A nanobody against a YlxR domain-containing protein

A surface made of short helices and loops, with greasy side chains scattered among polar and acidic ones, poses an awkward chemical problem. A binder has to cover the nonpolar parts while replacing the hydrogen bonds that the polar groups give up on leaving water. The target here, a YlxR domain-containing protein from Chloroflexota, offered such a surface, and the binder was a 126-residue nanobody.

Target sequence: MAKKQGHRPKHVPQRTCIVCRQKTDKRRLTRIVRTPEQQVVVDKTGKQNGRGAYVCDQPACWQKISSQPSILNQALKTTVSSENLAEIAIQAPVTAVAEQNELGHG

Starting nanobody: QVQLVESGGGLVQAGGSLRLSCAVSGRYFSRLSVGWFRQAPGKEREFVAGILAGDGSTYVADSAKGRFTISRDNAKNSVYLQMDSLKPEDTALYYCAAAPPLFLETLPNGGLYHYWGQGTQVTVSS

Predicted starting complex, target first:
């Protein structure tokens, strides 16, 4: 029998940000993964194999991971080079960086 | 992957103005903090001005405050350094550089910038 609801409750998995330690909706988090090949990359699809860590979309959290390599090093049990860290940090979600254009009033 | 190309340098008389441009290739422009640095012959490279990724807050070195303005045009993936009231001591090779998001207080730290342009010469004659 088809459901007649205009919407239904959604169960959204939650994950903990490695920086601020808050649990939040997984859709608000970015997964960073150490692959079996020992590459540390941003995992935009959530499908890459490897040890993962999550960072929320707060600007302060992304600024900390870019300036404090120990955060990712400990979460991923590896050593992330400064070049690799820069490549990860520039892939921060738009909400973790200011909007591309300032909004005036609408 | 990120490439920076400076332009707008040249010869100008003291008191004049120049506008330097830094074109940033790649899809990550909005996520980059950008700084201008300069190096005169025989001197250490020094920070001139920078603009944060995100909110676009700026920081201008004391030697340039009131004379230089940094701005960003997201539609053109470009950062500009407007240099007014130029002095002979502003003569230098000017570099634009980019980093992942920084804090305002870390903008002057050249060691945090991963991407560098090749530089554009500014020469101010008396």
């Amino acid at each position: 029998m088809a459901k007649k609801q205009g919407h239904r409750p959604k169960h959204v998995p939650q994950r903990t940000c490695i920086v601020c330690r808050q649990k939040t909706d997984k859709r608000r988090l970015t997964r960073i993964v150490r692959t079996p090949e020992q590459q540390v990359v941003v995992d935009k699809t959530g499908k890459q194999n490897g040890r993962g860590a999550y960072v929320c979309d707060q600007p302060a959290c992304w600024q900390k991971i870019s300036s404090q390599p120990s955060i990712l090093n400990q979460a991923l049990k590896t050593t992330v080079s400064s070049e690799n860290l820069a490549e990860i940090a520039i892939q921060a979600p738009v909400t973790a960086v200011a909007e591309q254009n300032e909004l005036g009033h609408g | 992957q990120v490439q920076l190309v400076e332009s707008g340098g040249g010869l100008v008389q003291a008191g004049g103005s120049l506008r330097l441009s830094c074109a940033v290739s790649g899809r990550y422009f909005s996520r980059l903090s950008v700084g201008w640095f300069r190096q005169a012959p025989g001197k250490e490279r020094e920070f001139v001005a920078g603009i944060l990724a995100g909110d676009g807050s700026t920081y201008v070195a004391d030697s340039a405050k009131g004379r230089f303005t940094i701005s960003r045009d997201n539609a053109k993936n470009s950062v500009y350094l407007q240099m007014d009231s130029l002095k002979p001591e502003d003569t230098a090779l000017y570099y634009c550089a980019a980093a992942p998001p920084l804090f305002l207080e870390t903008l002057p730290n050249g060691g945090l910038y991963h991407y560098w342009g090749q530089g554009t010469q500014v020469t101010v004659s008396s």

Nothing was measured in the lab; every structure and every outcome was computed. Numbering runs sequentially along each chain, with no antibody scheme, and all substitutions were in the nanobody. The starting design had no reliable placement on the target.

The first candidate was P101→V, in CDR3. Predicted affinity went up, and it became the best design so far. The nanobody now settled into a defined position, with V101 against target W62 and Q63. Replacing proline frees the backbone and restores an amide hydrogen, which may have let the loop fit this helix.

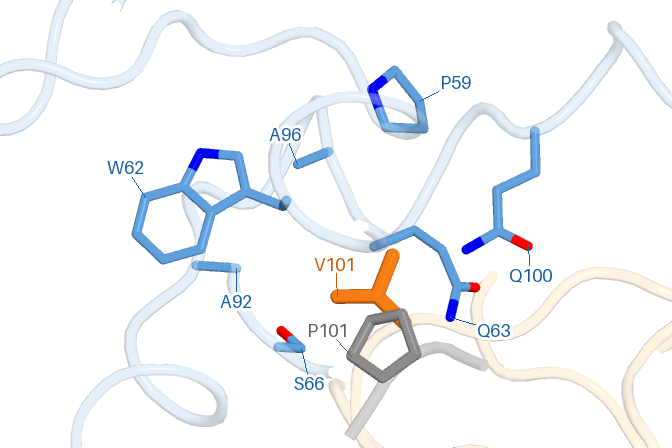
P101→V near target W62 and Q63, with the old side chain in gray, the new one in orange and target residues in blue. Throughout, dashed lines are the polar contacts of just the one model drawn; the text follows the consensus of the predictions, so the two can differ.

Next came L52→K + L102→F + T106→L. This variant was predicted to bind more tightly, and all three were kept. In CDR3, L102 had offered a backbone hydrogen bond to target Q100; F102 bonded to Q63 instead and lay against W62, Q63, A92, A96 and V97. L106 leaned more fully on target Q63, while K52 in CDR2 stayed peripheral. Binder V101 lost its close contacts, and H114 left target S66. The ring's largely nonpolar surroundings suggest an explanation, although its share was not isolated.

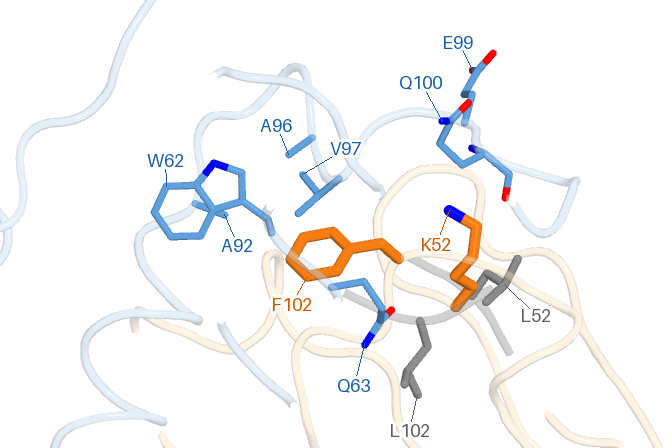
L102→F and L52→K, with target W62, Q63, A92, A96, V97 and Q100.

Y115→L, at the end of CDR3, signalled a loss of predicted affinity and was dropped. The tyrosine had rested on target A86, whereas leucine made no lasting contact, probably because it lacked the reach.

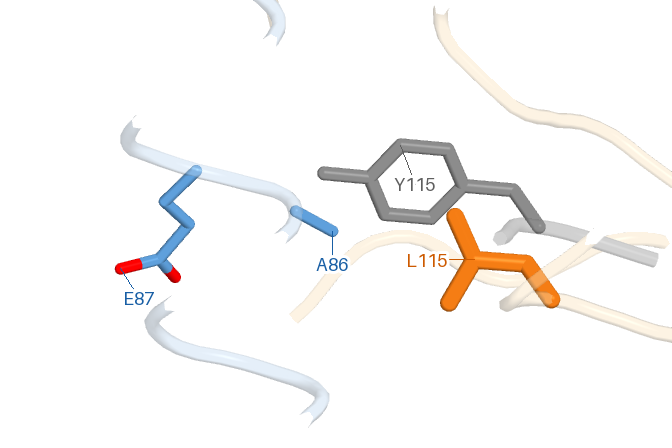
Y115→L beside target A86 and E87.

With D55→G + A99→G in place, modelled binding was stronger, and the pair was carried forward. D55 in CDR2 had only grazed target Q100 and N101, but G55 made a backbone hydrogen bond to target E99. Binder position 99 made no steady contact either way, though neighbouring P100 gained a backbone bond to target Q63 and left I90. Closer CDR2 approach or a more flexible CDR3 could have been responsible.

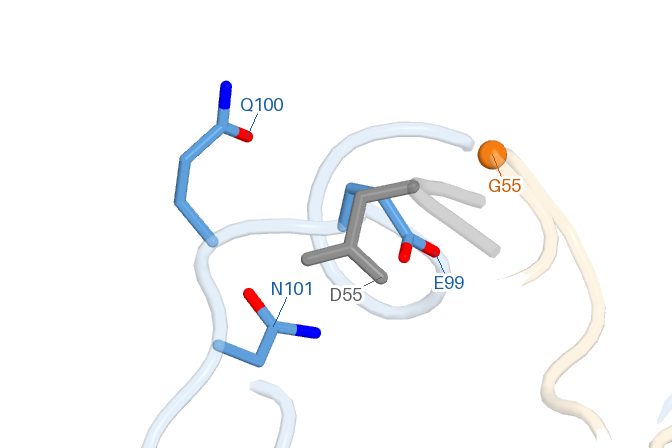
D55→G, with target E99, Q100 and N101.

For V101→F + F102→Y + Y115→L, predicted affinity fell steeply, and the candidate was discarded. The model could no longer place the nanobody reliably. Y115→L had already been unfavourable alone; a bulkier residue at 101, or a hydroxyl added to the enclosed ring at 102, may have compounded it.

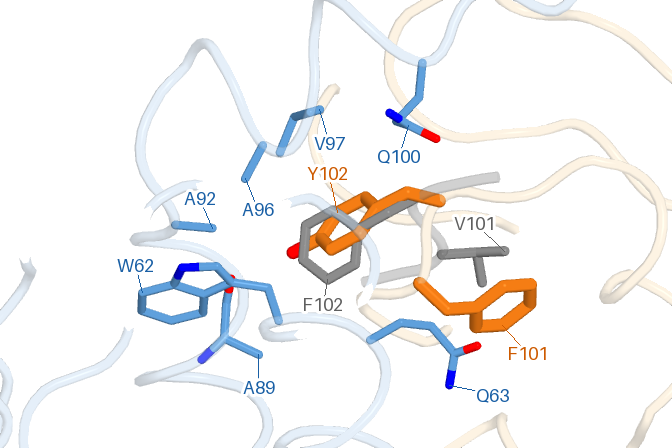
F102→Y and V101→F, with target W62, Q63, A92, A96 and V97.

The G55→Y variant was expected to bind about as well as the best design so far, which kept its glycine. Tyrosine exchanged the backbone bond to target E99 for side-chain contact with the same residue, and binder P100 regained target I90. Position 55 evidently had room for a ring, so small size was not essential.

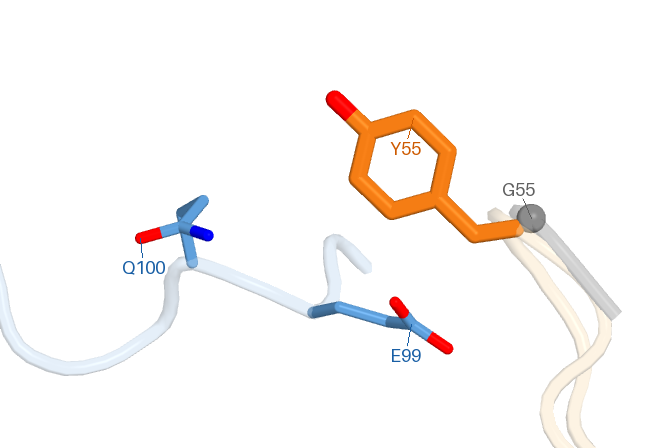
G55→Y next to target E99 and Q100.

R31→F + G56→R pointed to weaker predicted binding and was not kept. R31 in CDR1 had hydrogen-bonded to the backbone of target A92; phenylalanine, which has no side-chain donor, lay against I90 and V97 instead. R56 lost glycine's backbone bond to target E99 and formed no salt bridge in return. Either lost bond could have mattered.

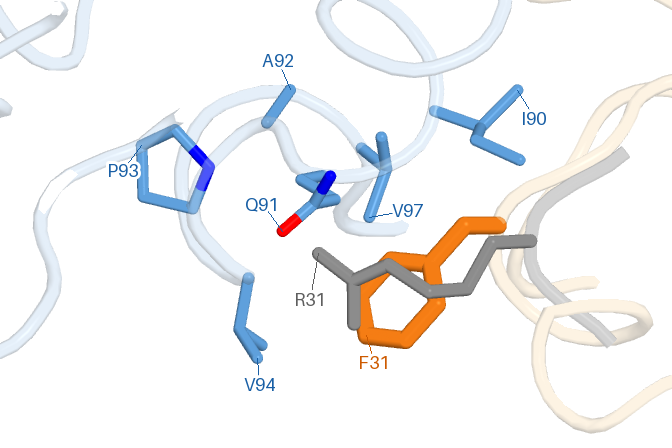
R31→F, with target I90, A92 and V97.

With F103→L + H114→Y, both in CDR3, computed binding was far weaker, and the pair was rejected. F103 had spanned target P59, A60, Q63, N101, E102 and L103, while leucine held none of them. Y114 lay along target S82, E83 and A86 but lacked histidine's bond to the S66 backbone. The nanobody shifted, and binder residues 100, 102 and 106 lost their hold on target Q63, suggesting that these CDR3 contacts depended on one another.

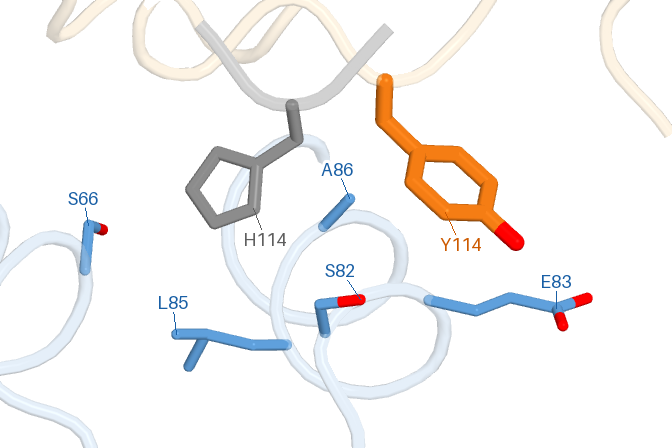
H114→Y, with target S66, S82, E83 and A86.

Predicted affinity for R31→G dropped sharply, so arginine stayed. Glycine removed the side chain that bonded to the target A92 backbone, and no dependable complex remained. This single substitution suggests that R31 was an anchor, although glycine may also have loosened CDR1.

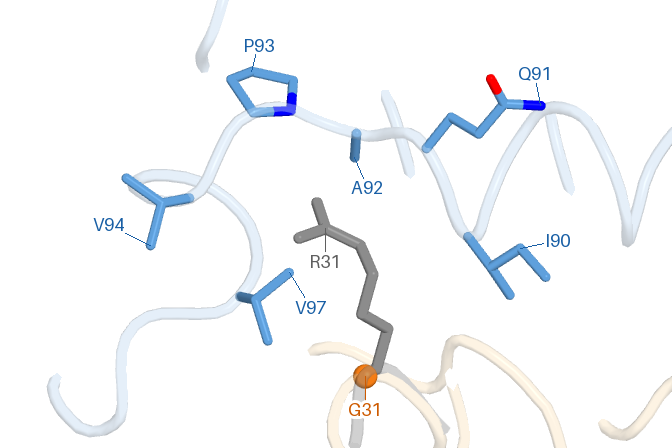
R31→G laid onto the earlier design's pose, with target I90, Q91, A92 and V97.

The P100→S variant was predicted to bind more strongly and became the best design so far. Serine, like proline, made a backbone hydrogen bond to target Q63 and sat against A89. The contacts therefore did not explain the gain; relief of backbone strain in CDR3 is one possibility.

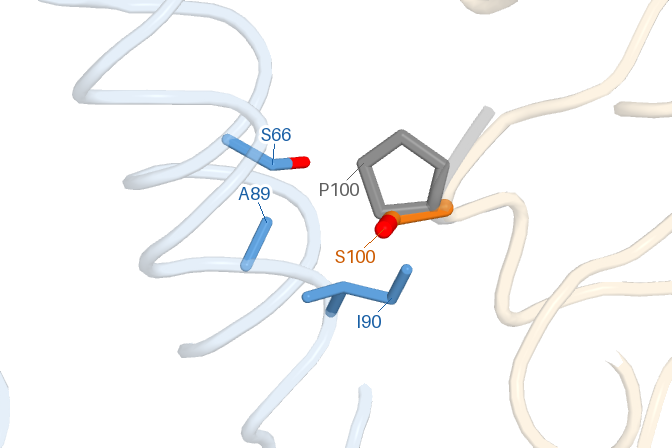
P100→S, with target S66, A89 and I90.

K52→R + S100→A registered as a loss in modelled affinity and was set aside. Where lysine had only brushed the target, R52 formed a salt bridge with E99 and a hydrogen bond to the V97 backbone, and A100 kept serine's contacts. However, binder G55 lost its bond to target E99, F102 left A96, H114 left S82, and binder R27 came near the like-charged target K44. The new salt bridge apparently did not repay the accompanying changes.

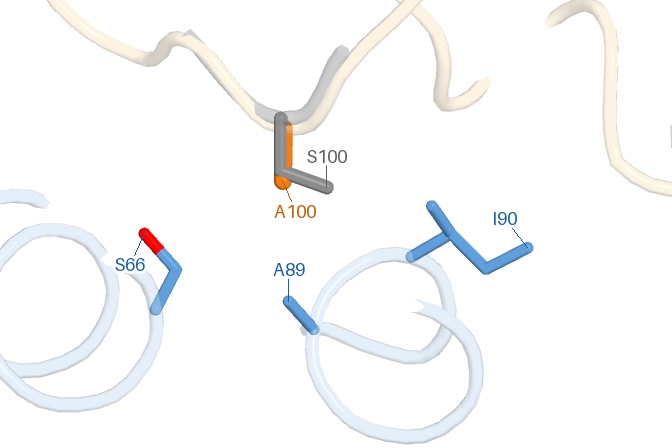
S100→A, with target S66, A89 and I90.

With G56→D in place, predicted binding was about the same, and glycine was retained. Aspartate preserved the backbone hydrogen bond to target E99 despite sharing its charge. The main chain seemed to be what counted here.

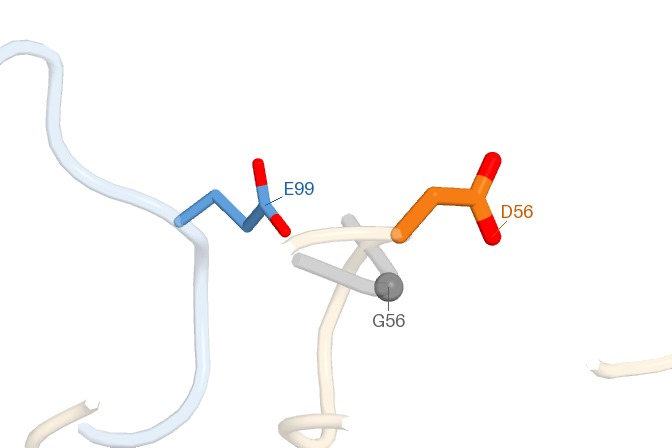
G56→D beside target E99.

Predicted affinity for G55→D + S100→Y + F103→R fell a long way, and none was adopted. Y100 added contacts with target A86 and I90, but R103 kept only P59 and A60 from phenylalanine's broad footprint. Binder residues 55, 56 and 57 all lost their backbone bonds to target E99, and L32 left I90. Losing the ring and disengaging CDR2 were both plausible causes.

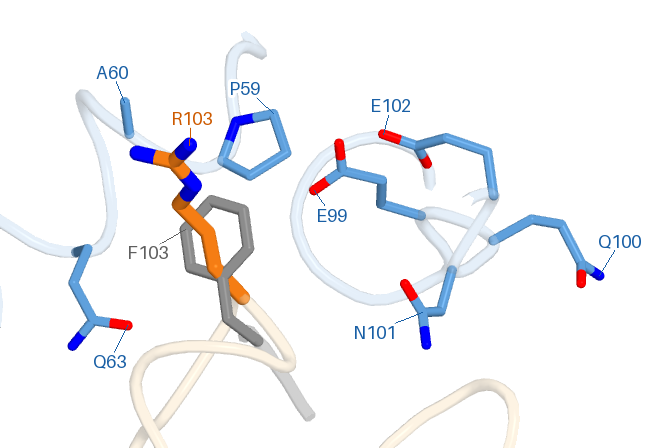
F103→R, with target P59, A60, Q63, N101 and E102.

The S100→P + E105→D variant was expected to bind less tightly and was dropped. D105 in CDR3 reached further into the target's tail, bonding to the backbones of E102 and G104, and binder P100 and H114 both touched target S66. Yet F103 came off target Q63, and H114 off S82. The result agreed with the earlier preference for serine over proline, leaving the effect of D105 unresolved.

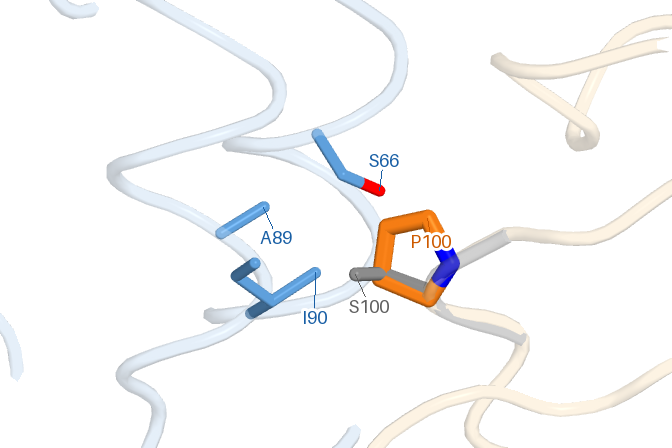
S100→P, with target S66, A89 and I90.

F103→K + L112→Y + H114→D, all in CDR3, signalled a large loss of predicted affinity and was discarded. No trustworthy arrangement of the complex emerged. Lysine replaced a widely engaged ring, aspartate replaced a histidine that had lain against the acidic target E83, and tyrosine enlarged a marginal position near target Q63 and S67. Their effects could not be separated.

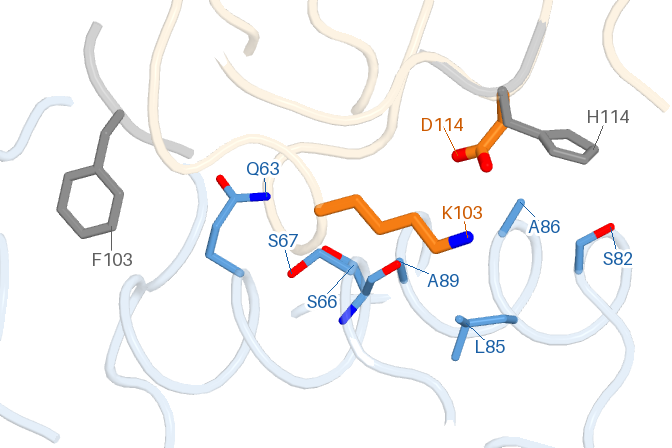
F103→K and H114→D laid onto the earlier design's pose, with target Q63, S66, S82 and A86.

With L32→D in CDR1, modelled binding was much weaker, so leucine stayed. Aspartate still lay against target I90, which binder R31 now also touched, while H114 lost target S82. The likely problem was chemical: a carboxylate pressed against isoleucine sheds water and finds no polar partner.

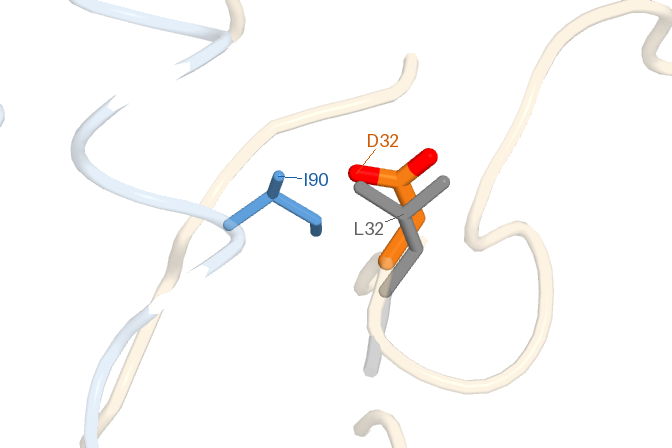
L32→D beside target I90.

Predicted affinity for K52→L + V101→P + F102→L, which restored three starting residues, went down heavily, and the reversions were rejected. L102 still reached target W62 and Q63 and picked up P59, but gave up A92, A96 and V97. Positions 52 and 101 remained marginal. The nanobody moved and CDR2 lost its backbone bonds to target E99, consistent with the ring at 102 having helped hold the target's helix and later segment together.

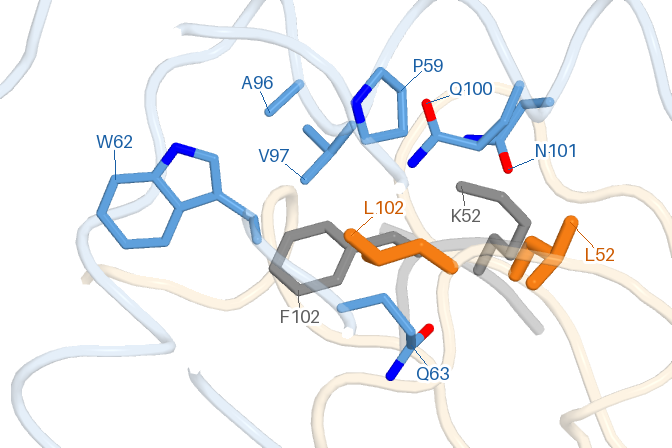
F102→L and K52→L, with target P59, W62, Q63, A96 and V97.

The K52→E + G56→A + S100→K variant was predicted to bind far less well and was not kept. K100 lay against target A89 and I90 without the backbone bond to Q63. As the nanobody shifted, residues 55 to 57 all lost target E99, and F102 left V97. Repulsion between binder E52 and target E99, or a lysine charge in nonpolar surroundings, may have contributed.

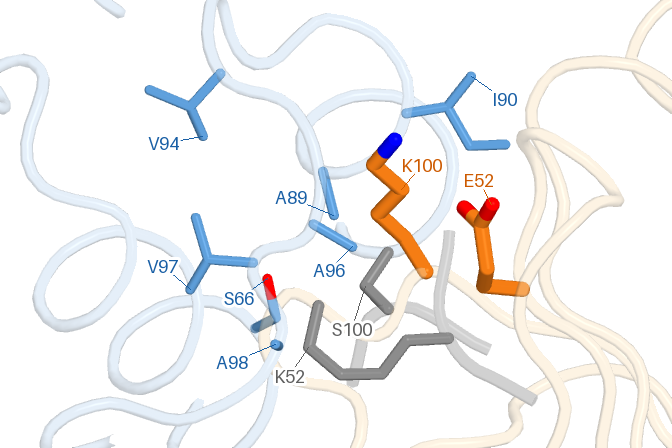
S100→K and K52→E, with target A89, I90, A96 and V97.

The best design overall carried L52→K + D55→G + A99→G + P100→S + P101→V + L102→F + T106→L. Its predicted binding was far stronger than that of the start, and its interface was modelled with confidence.

Final nanobody: QVQLVESGGGLVQAGGSLRLSCAVSGRYFSRLSVGWFRQAPGKEREFVAGIKAGGGSTYVADSAKGRFTISRDNAKNSVYLQMDSLKPEDTALYYCAAGSVFFLELLPNGGLYHYWGQGTQVTVSS

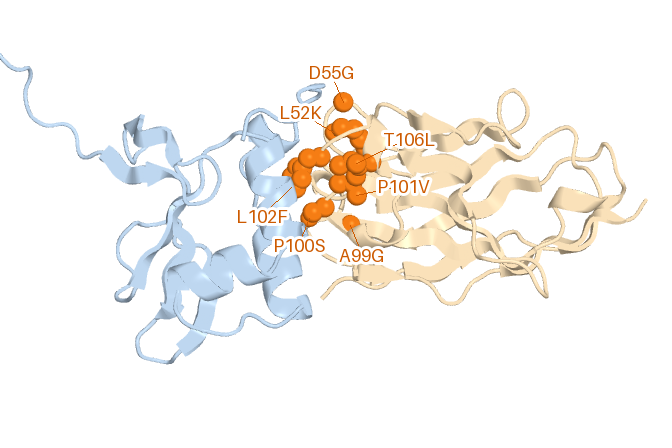
The whole final complex, with the target in pale blue, the binder in pale orange and side chains that differ from the start as orange spheres.

For this target, the predictions favoured two aromatic rings in CDR3: F102 among target W62, A92, A96 and V97, and F103 between P59, A60 and the tail. Every candidate that replaced either fared much worse, though always with other substitutions present. Target Q63 took backbone bonds from binder residues 100 and 102 and contact from L106. Serine at 100 and valine at 101 were each preferred to proline. Around target I90, CDR1 supplied Y28, a nonpolar L32 and the hydrogen-bonding R31, while H114 and Y115 covered target A86. In CDR2, residues 55 to 57 held target E99 mainly through their backbones, with tyrosine tolerated at 55 and aspartate at 56.

The predictions argued against removing the side chain at 31, putting an acid at 32 or shortening 115 to leucine. They also gave no reason to chase extra salt bridges or hydrogen bonds when these came at the expense of the existing hold on target Q63 and E99.